Nanobody mutations against a bacterial HEPN domain protein

Target, a bacterial HEPN domain-containing protein (possibly a single domain of it): MKIEEHIQYWIASADDDLDTAEKLFAAEKFDWCLFLGHLVLEKALKAHFVKDSNNQMPPRTHNLLKLAEKTRVPLNEELSLFLDEVSDFNLEVRYPQYKKDFQKKCTREFCEGKFIRIKEHYQWLKSLITSGA

Starting nanobody (VHH): QWQLVESGGGLVQAGGSLRLSCTASGFTVSDAIMGWYRQTAGNEREWVALIFDGGQTTYADSVKGRFTISRDNAKNTVYLQMNSLKPEDTAVYYCTAIGFDGDEGRVRYWGQGTPVTVSS

Predicted complex (target, then binder):
């Protein structure tokens, strides 16, 4: 797979997940919306990894900050704190009780605020791909 | 290893019906969000329907009242019943699954697609 095709695979995959996250938000499935929002940012950062590593396979990590540190994406304190926060939306823990606790926390107000910021950062990450940054 | 296998696509006259099937392996469909997207040449994939892990469903406006998503947990299969088909429904239909894989974590998978052609 050519590097450009590999980068666009991750971006297209992230776009599909974002579209689904929008449908989940509209259906008031807020925990699933943020679940997918994490995956959107993860895939955007994987696209950056492919670009910045000259087409190497992205690492299998769900920690967004650790992934971003392996890219040339400019990190500042605000972005680093946000990536850590979004990584906490990760329901990867092997025990189902953490998923239920997160589900109860995911009110409309909580989800909407976080989802707006996820979309803003995603659009920025995409713009860096197209600008060559 | 999650796999999704679609079937049931084909050629149908406008006004006709088709039933698409998506059989999953490697996970239980009731633990995931399952759904259907469709794609025409030169365009991005378009959402059609989702069925949530609790069984609730949602549909794109363009298919409401004509399409029904359902699942059969005993067969680990999701269906899309497409009625009153229009030429505009012509597309490759993709089954999709979103959930948690114990080895891979948070995942989104796609099937290979099943083509549907609606002739006028």
């Amino acid at each position: 797979m050519k590097i450009e095709e590999h980068i666009q695979y991750w971006i297209a995959s992230a776009d599909d997940d974002l579209d689904t996250a929008e449908k989940l938000f509209a259906a008031e499935k807020f925990d699933w919306c943020l679940f997918l929002g994490h995956l959107v940012l993860e895939k955007a950062l994987k696209a950056h990894f492919v670009k910045d590593s000259n087409n190497q396979m992205p690492p299998r990590t769900h920690n967004l900050l650790k992934l971003a540190e392996k890219t040339r994406v400019p990190l500042n304190e605000e972005l680093s704190l946000f990536l850590d926060e979004v990584s906490d939306f990760n329901l990867e823990v092997r025990y189902p009780q953490y998923k239920k606790d997160f589900q109860k926390k995911c009110t409309r107000e909580f989800c909407e605020g976080k989802f707006i910021r996820i979309k803003e950062h995603y659009q920025w990450l995409k713009s860096l791909i197209t600008s060559g940054a | 290893q999650w796999q999704l296998v679609e079937s049931g696509g084909g050629l149908v006259q406008a006004g006709g019906s088709l039933r698409l099937s998506c059989t999953a392996s490697g996970f239980t469909v009731s633990d995931a969000i399952m759904g259907w997207y469709r794609q025409t040449a030169g365009n991005e994939r378009e959402w059609v329907a989702l069925i949530f892990d609790g069984g609730q469903t949602t549909y794109a406006d363009s298919v409401k009242g004509r399409f029904t998503i359902s699942r059969d947990n005993a067969k680990n299969t999701v269906y899309l019943q497409m009625n009153s088909l229009k030429p505009e429904d012509t597309a490759v239909y993709y089954c999709t699954a979103i959930g948690f894989d114990g080895d891979e974590g948070r995942v989104r998978y796609w099937g290979q697609g099943t083509p549907v052609t609606v002739s006028s």

The site is mostly helical. The target presents a hydrophobic patch (L24, W32, F35, L36) along with charged residues such as D17, D19 and R60. The nanobody meets it with its CDR loops and with framework residues Y37, W47 and W110. Numbering runs sequentially along each chain, without an antibody scheme.

All structures and outcomes here are model predictions, and none comes from an experiment. Each step mutates the parent, meaning the best design so far.

Step 1. Introduce F to V at position 52 and D to A at position 53, and you get a large decline in predicted binding. In the parent's CDR2, F52 lies against target L24, A27 and K29, and D53 against target W32. Both replacements are smaller and may give up that coverage, but the variant has no reliable pose to inspect. The parent stays.

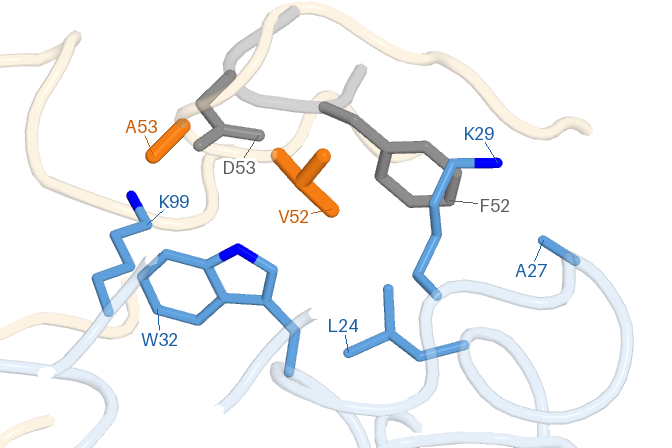
F to V at position 52 and D to A at position 53 near target L24, A27, K29 and W32, with old side chains gray, new ones orange and target residues blue. The close-ups each come from a single predicted structure, whose polar contacts are dashed; the description keeps to bonds found in a majority of the models.

Step 2. After I to F at position 33 and D to W at position 103, the binder is predicted to hold on far more loosely than the parent. I33 in CDR1 rests on target L24 and W32, where a ring may be too bulky. D103 in CDR3 has no consistent partner. The variant cannot be placed confidently, and either mutation could be responsible. Both are dropped.

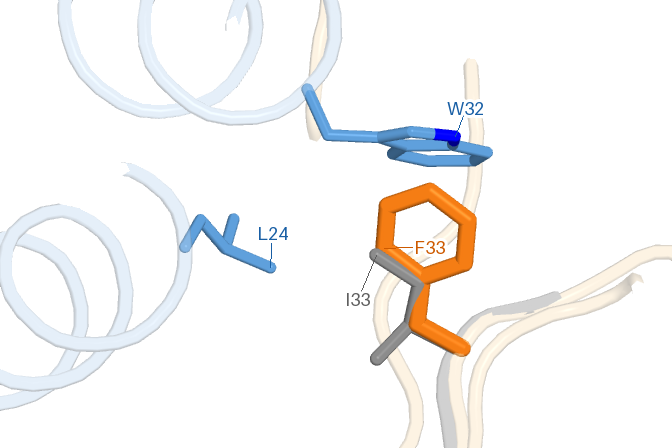
I to F at position 33, overlaid on the parent's pose beside target L24 and W32.

Step 3. L to T at position 50: probably a much worse binder, by prediction, and not kept. This CDR2 leucine only grazes target T20, K23 and L24, yet threonine leaves no dependable pose. The contacts don't explain so large a loss, though leucine may support neighboring binder side chains.

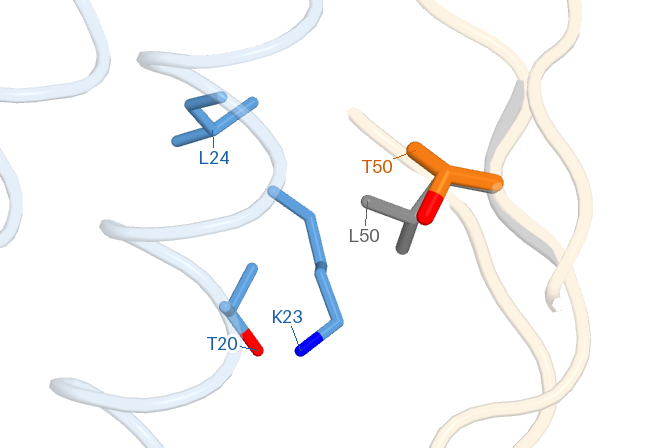
L to T at position 50, overlaid on the parent's pose beside target T20, K23 and L24.

Step 4. Introduce G to M at position 99 and modelled binding falls sharply. G99 in CDR3 brushes target W32 and F35, while the variant finds no convincing placement. There may be no room for a long side chain, or the loop may need glycine's backbone freedom. Glycine stays.

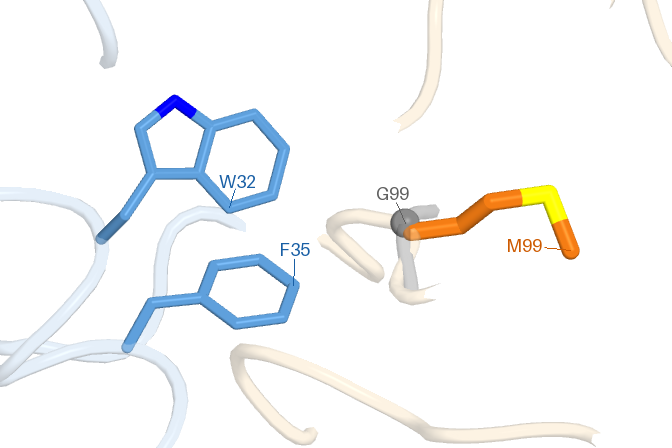
G to M at position 99, overlaid on the parent's pose beside target W32 and F35.

Step 5. After R to K at position 108, the predicted grip is far weaker than the parent's. R108 in CDR3 forms a salt bridge with target D17 and a hydrogen bond to target T20. Lysine keeps the charge but yields no trustworthy pose, suggesting that arginine's reach and branched hydrogen-bonding group matter. Arginine stays.

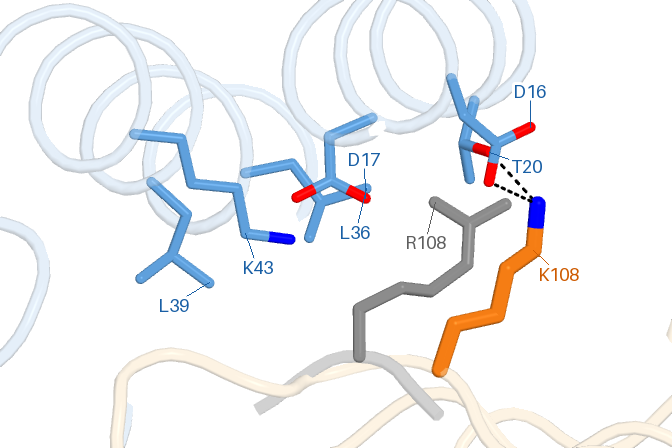
R to K at position 108, with target D16, D17 and T20.

Step 6. L to D at position 50 with F to E at position 100: expected to bind much worse, and discarded. The parent's L50 touches the target lightly, and F100 in CDR3 has no stable contact. The variant's placement is uncertain. A need for hydrophobicity at position 50 would fit step 3, but the mutations aren't separated here.

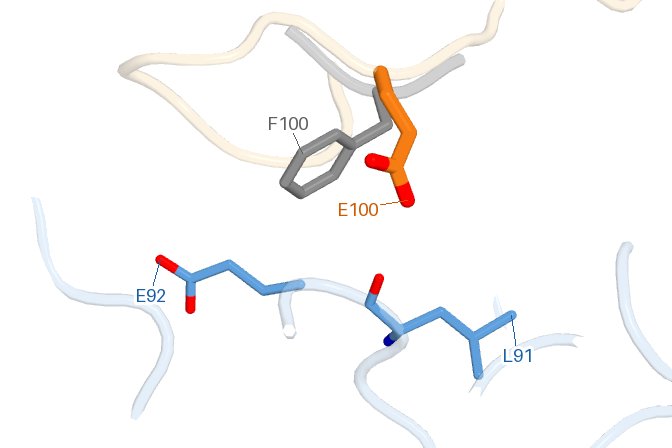
F to E at position 100, overlaid on the parent's pose with target L91 and E92.

Step 7. Introduce R to P at position 106 and R to M at position 108, and computed binding drops steeply. R106 in CDR3 both packs against and hydrogen-bonds to target F35 (through that residue's backbone), H38 and N90. Proline cannot donate those bonds, and methionine cannot replace the salt bridge to target D17. Either could explain the lack of a credible pose, and neither is kept.

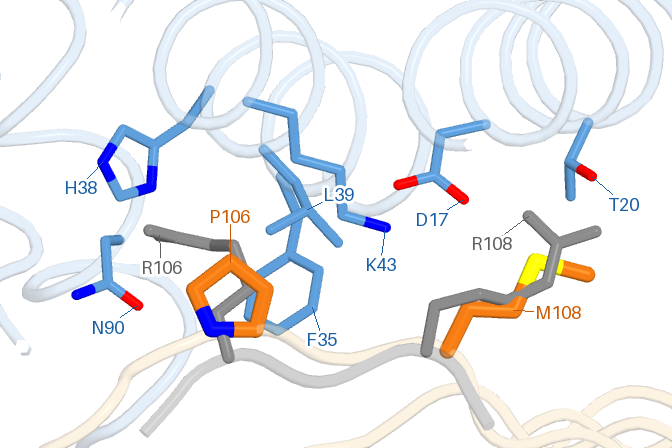
R to P at position 106 and R to M at position 108, with target D17, T20, F35, H38 and N90.

Step 8. After I to L at position 98 and R to N at position 108, the modelled hold is much looser than the parent's. I98 in CDR3 nestles among target T20, W32, F35 and L36, but the variant cannot be positioned reliably. Given step 5, losing R108 may be enough, so this says little about leucine. The parent stands.

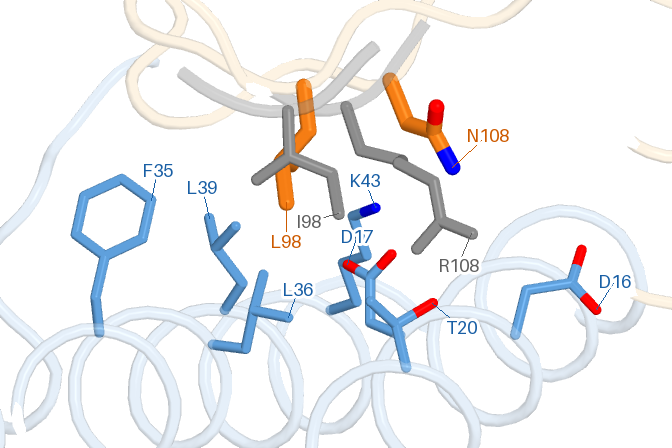
I to L at position 98 and R to N at position 108, with target D17, T20, F35 and L36.

Step 9. F to V at position 52 with G to Y at position 105: a worse binder in the prediction, and not adopted. V52 keeps target K29 but loses L24 and A27. In CDR3, G105 skims target H62, whereas Y105 leans on target R60. Other contacts shift: binder D53 gains a hydrogen bond to target W32, while binder I98 loses its packing there. Reduced hydrophobic coverage is a plausible cause, though neither mutation is isolated.

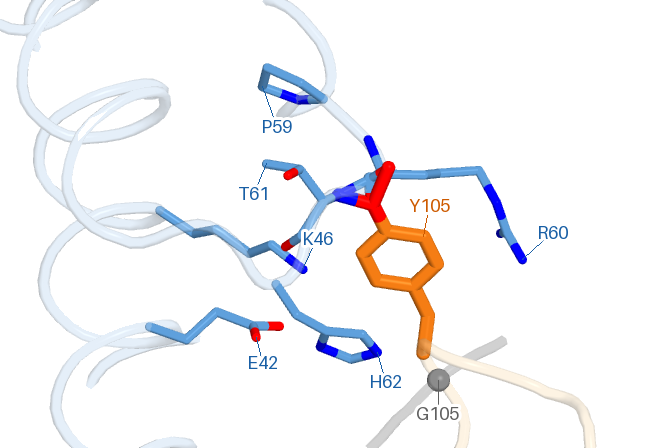
G to Y at position 105 near target R60, T61 and H62, with the parent overlaid on the variant's pose.

Step 10. Introduce F to Y at position 52 and predicted binding improves. Y52 covers target L24, A27 and K29 just as F52 does. Nearby, binder L50 now packs against target K23 and binder D53 hydrogen-bonds to target W32, although binder G102 loses its backbone bond to target R94. A ring with a polar tip may suit this partly charged edge of the patch. The variant becomes the parent.

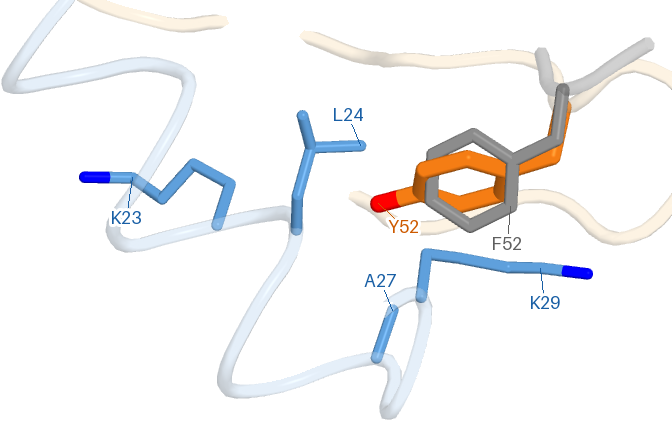
F to Y at position 52, with target K23, L24, A27 and K29.

Step 11. After I to V at position 33 and G to E at position 102, the binder is expected to hold on more tightly than the parent. V33 retains the packing against target L24 and W32. In CDR3, G102 grazes target R94, while E102 has no steady partner. The contacts don't explain the gain or assign it to either mutation. Both carry forward.

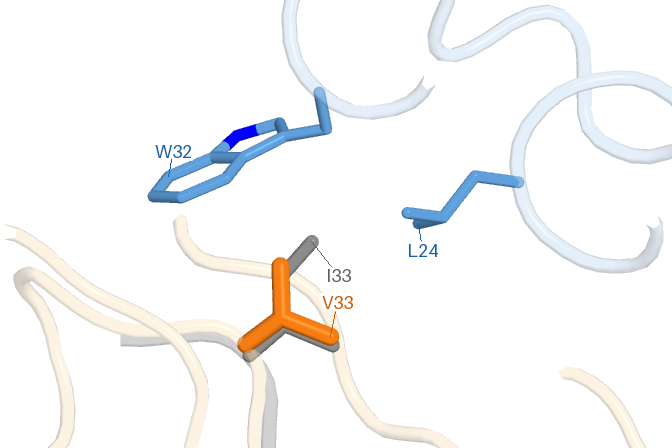
I to V at position 33, with target L24 and W32.

Step 12. G to K at position 105: predicted to be a far worse binder, and dropped. Glycine makes only glancing contact with target H62, and lysine gives no well-defined pose. Positive charge may be unwelcome near target R60 and R94.

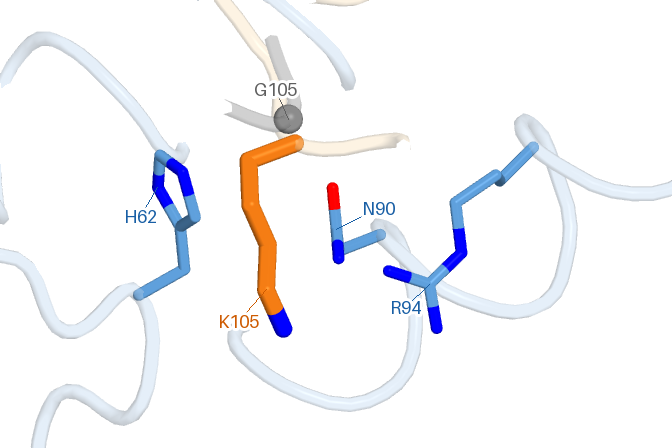
G to K at position 105, with target H62, N90 and R94.

Step 13. Introduce E to D at position 104 and R to V at position 106, and you get better computed binding. In CDR3, D104 preserves the salt bridge to target R60 and the backbone hydrogen bond to target H62. V106 gives up arginine's hydrogen bonds and rests only on target F35, which binder I98 stops packing against. Meanwhile, binder F100 gains packing against target W32 and K99, and the backbone of binder D103 bonds to target R94. The smaller pair may let the loop seat better. Both join the parent.

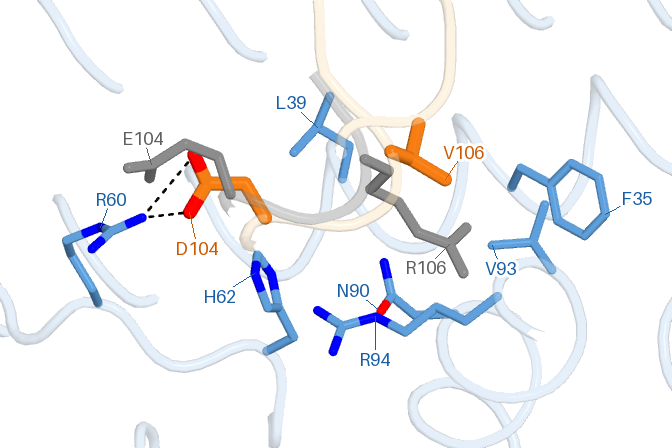
E to D at position 104 and R to V at position 106, with target F35, R60, H62 and R94.

Step 14. After F to T at position 100, the modelled hold is about as tight as the parent's. F100 contacts target W32, F35, V93 and K99, while threonine keeps only W32 and V93. Binder D104 also loses its salt bridge to target R60. These losses apparently cost little, but with no gain the parent stays.

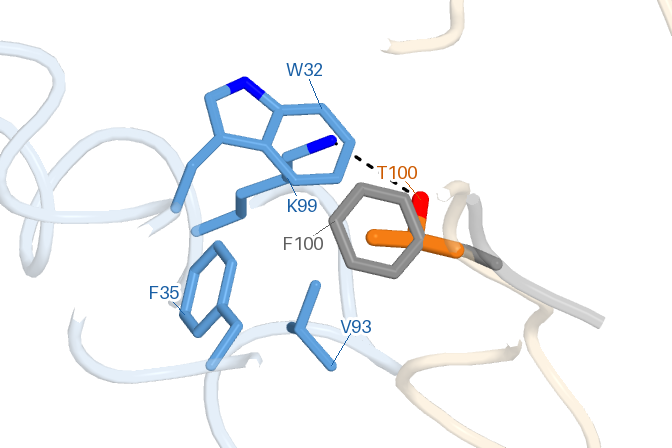
F to T at position 100, with target W32, F35, V93 and K99.

Step 15. F to V at position 100: probably neutral for predicted binding, and not kept. Like threonine, valine retains target W32 and V93 while giving up F35 and K99. Together, these variants suggest that a small branched side chain is enough here.

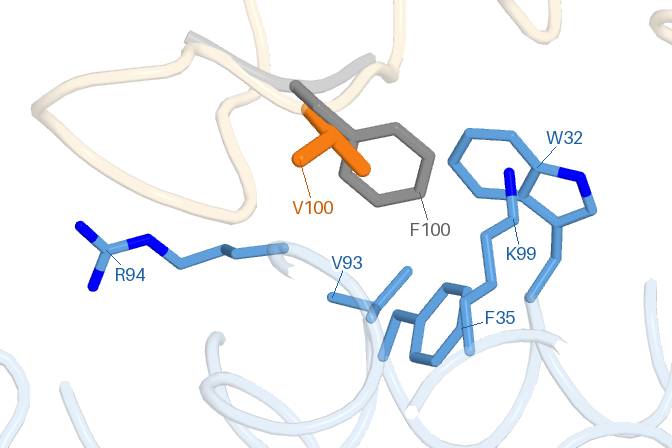
F to V at position 100, with target W32, F35, V93 and K99.

Step 16. Introduce G to W at position 105 and predicted binding hardly shifts. Glycine just brushes target H62, N90 and R94, whereas tryptophan lies against target H38, H62, N90 and L91. New backbone bonds reach target N90, but binder F100, D103 and D104 lose their links to target K99, R94 and R60, respectively. Gains and losses may cancel, and bulk alone seems unlikely to explain step 12. The parent stays.

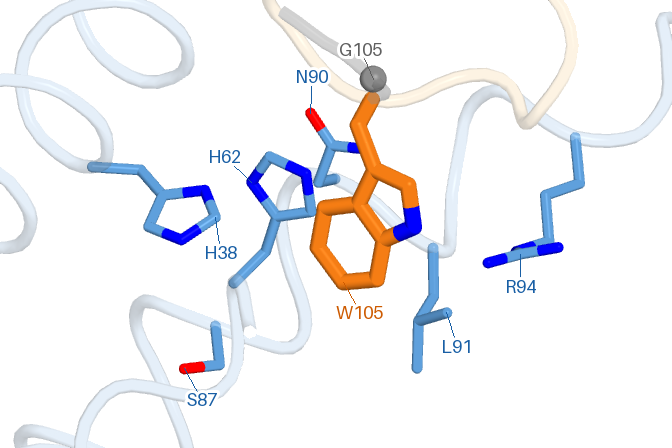
G to W at position 105, with target H38, H62, N90 and L91.

The best design overall comes from step 13 and is predicted to bind far better than the start. It carries V33, Y52, E102, D104 and V106.

Final sequence: QWQLVESGGGLVQAGGSLRLSCTASGFTVSDAVMGWYRQTAGNEREWVALIYDGGQTTYADSVKGRFTISRDNAKNTVYLQMNSLKPEDTAVYYCTAIGFDEDDGVVRYWGQGTPVTVSS

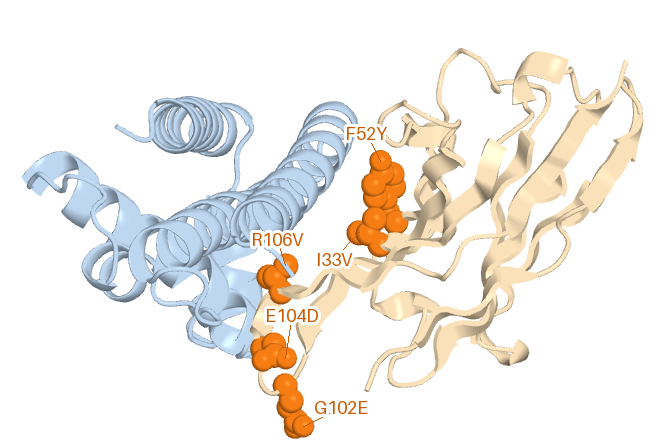
The whole final complex, with the target pale blue, the binder pale orange and side chains that differ from the start as orange spheres.

So what does this target want? The predictions favor a well-fitted hydrophobic cover over target L24, W32, F35 and L36. On the binder, that means a compact aliphatic residue at 33, an aromatic at 52 (preferably tyrosine) and I98, with leucine at 50 alongside. Position 100 accepts F, T or V. Binder V106 is favored together with D104, and V33 together with E102, though none is tested alone.

Around that patch, the predictions favor binder R108 facing target D17 and T20, binder D53 beside target W32, and an acid at 104 near target R60, although that salt bridge appears dispensable. Framework Y37, W47 and W110 also carry contacts, but their tolerance for change is untested.

The clearest things to avoid, according to the predictions, are threonine at 50, methionine at 99, and lysine at 105 or 108. At 108, even keeping the positive charge does not preserve modelled binding, so arginine is the side chain to retain.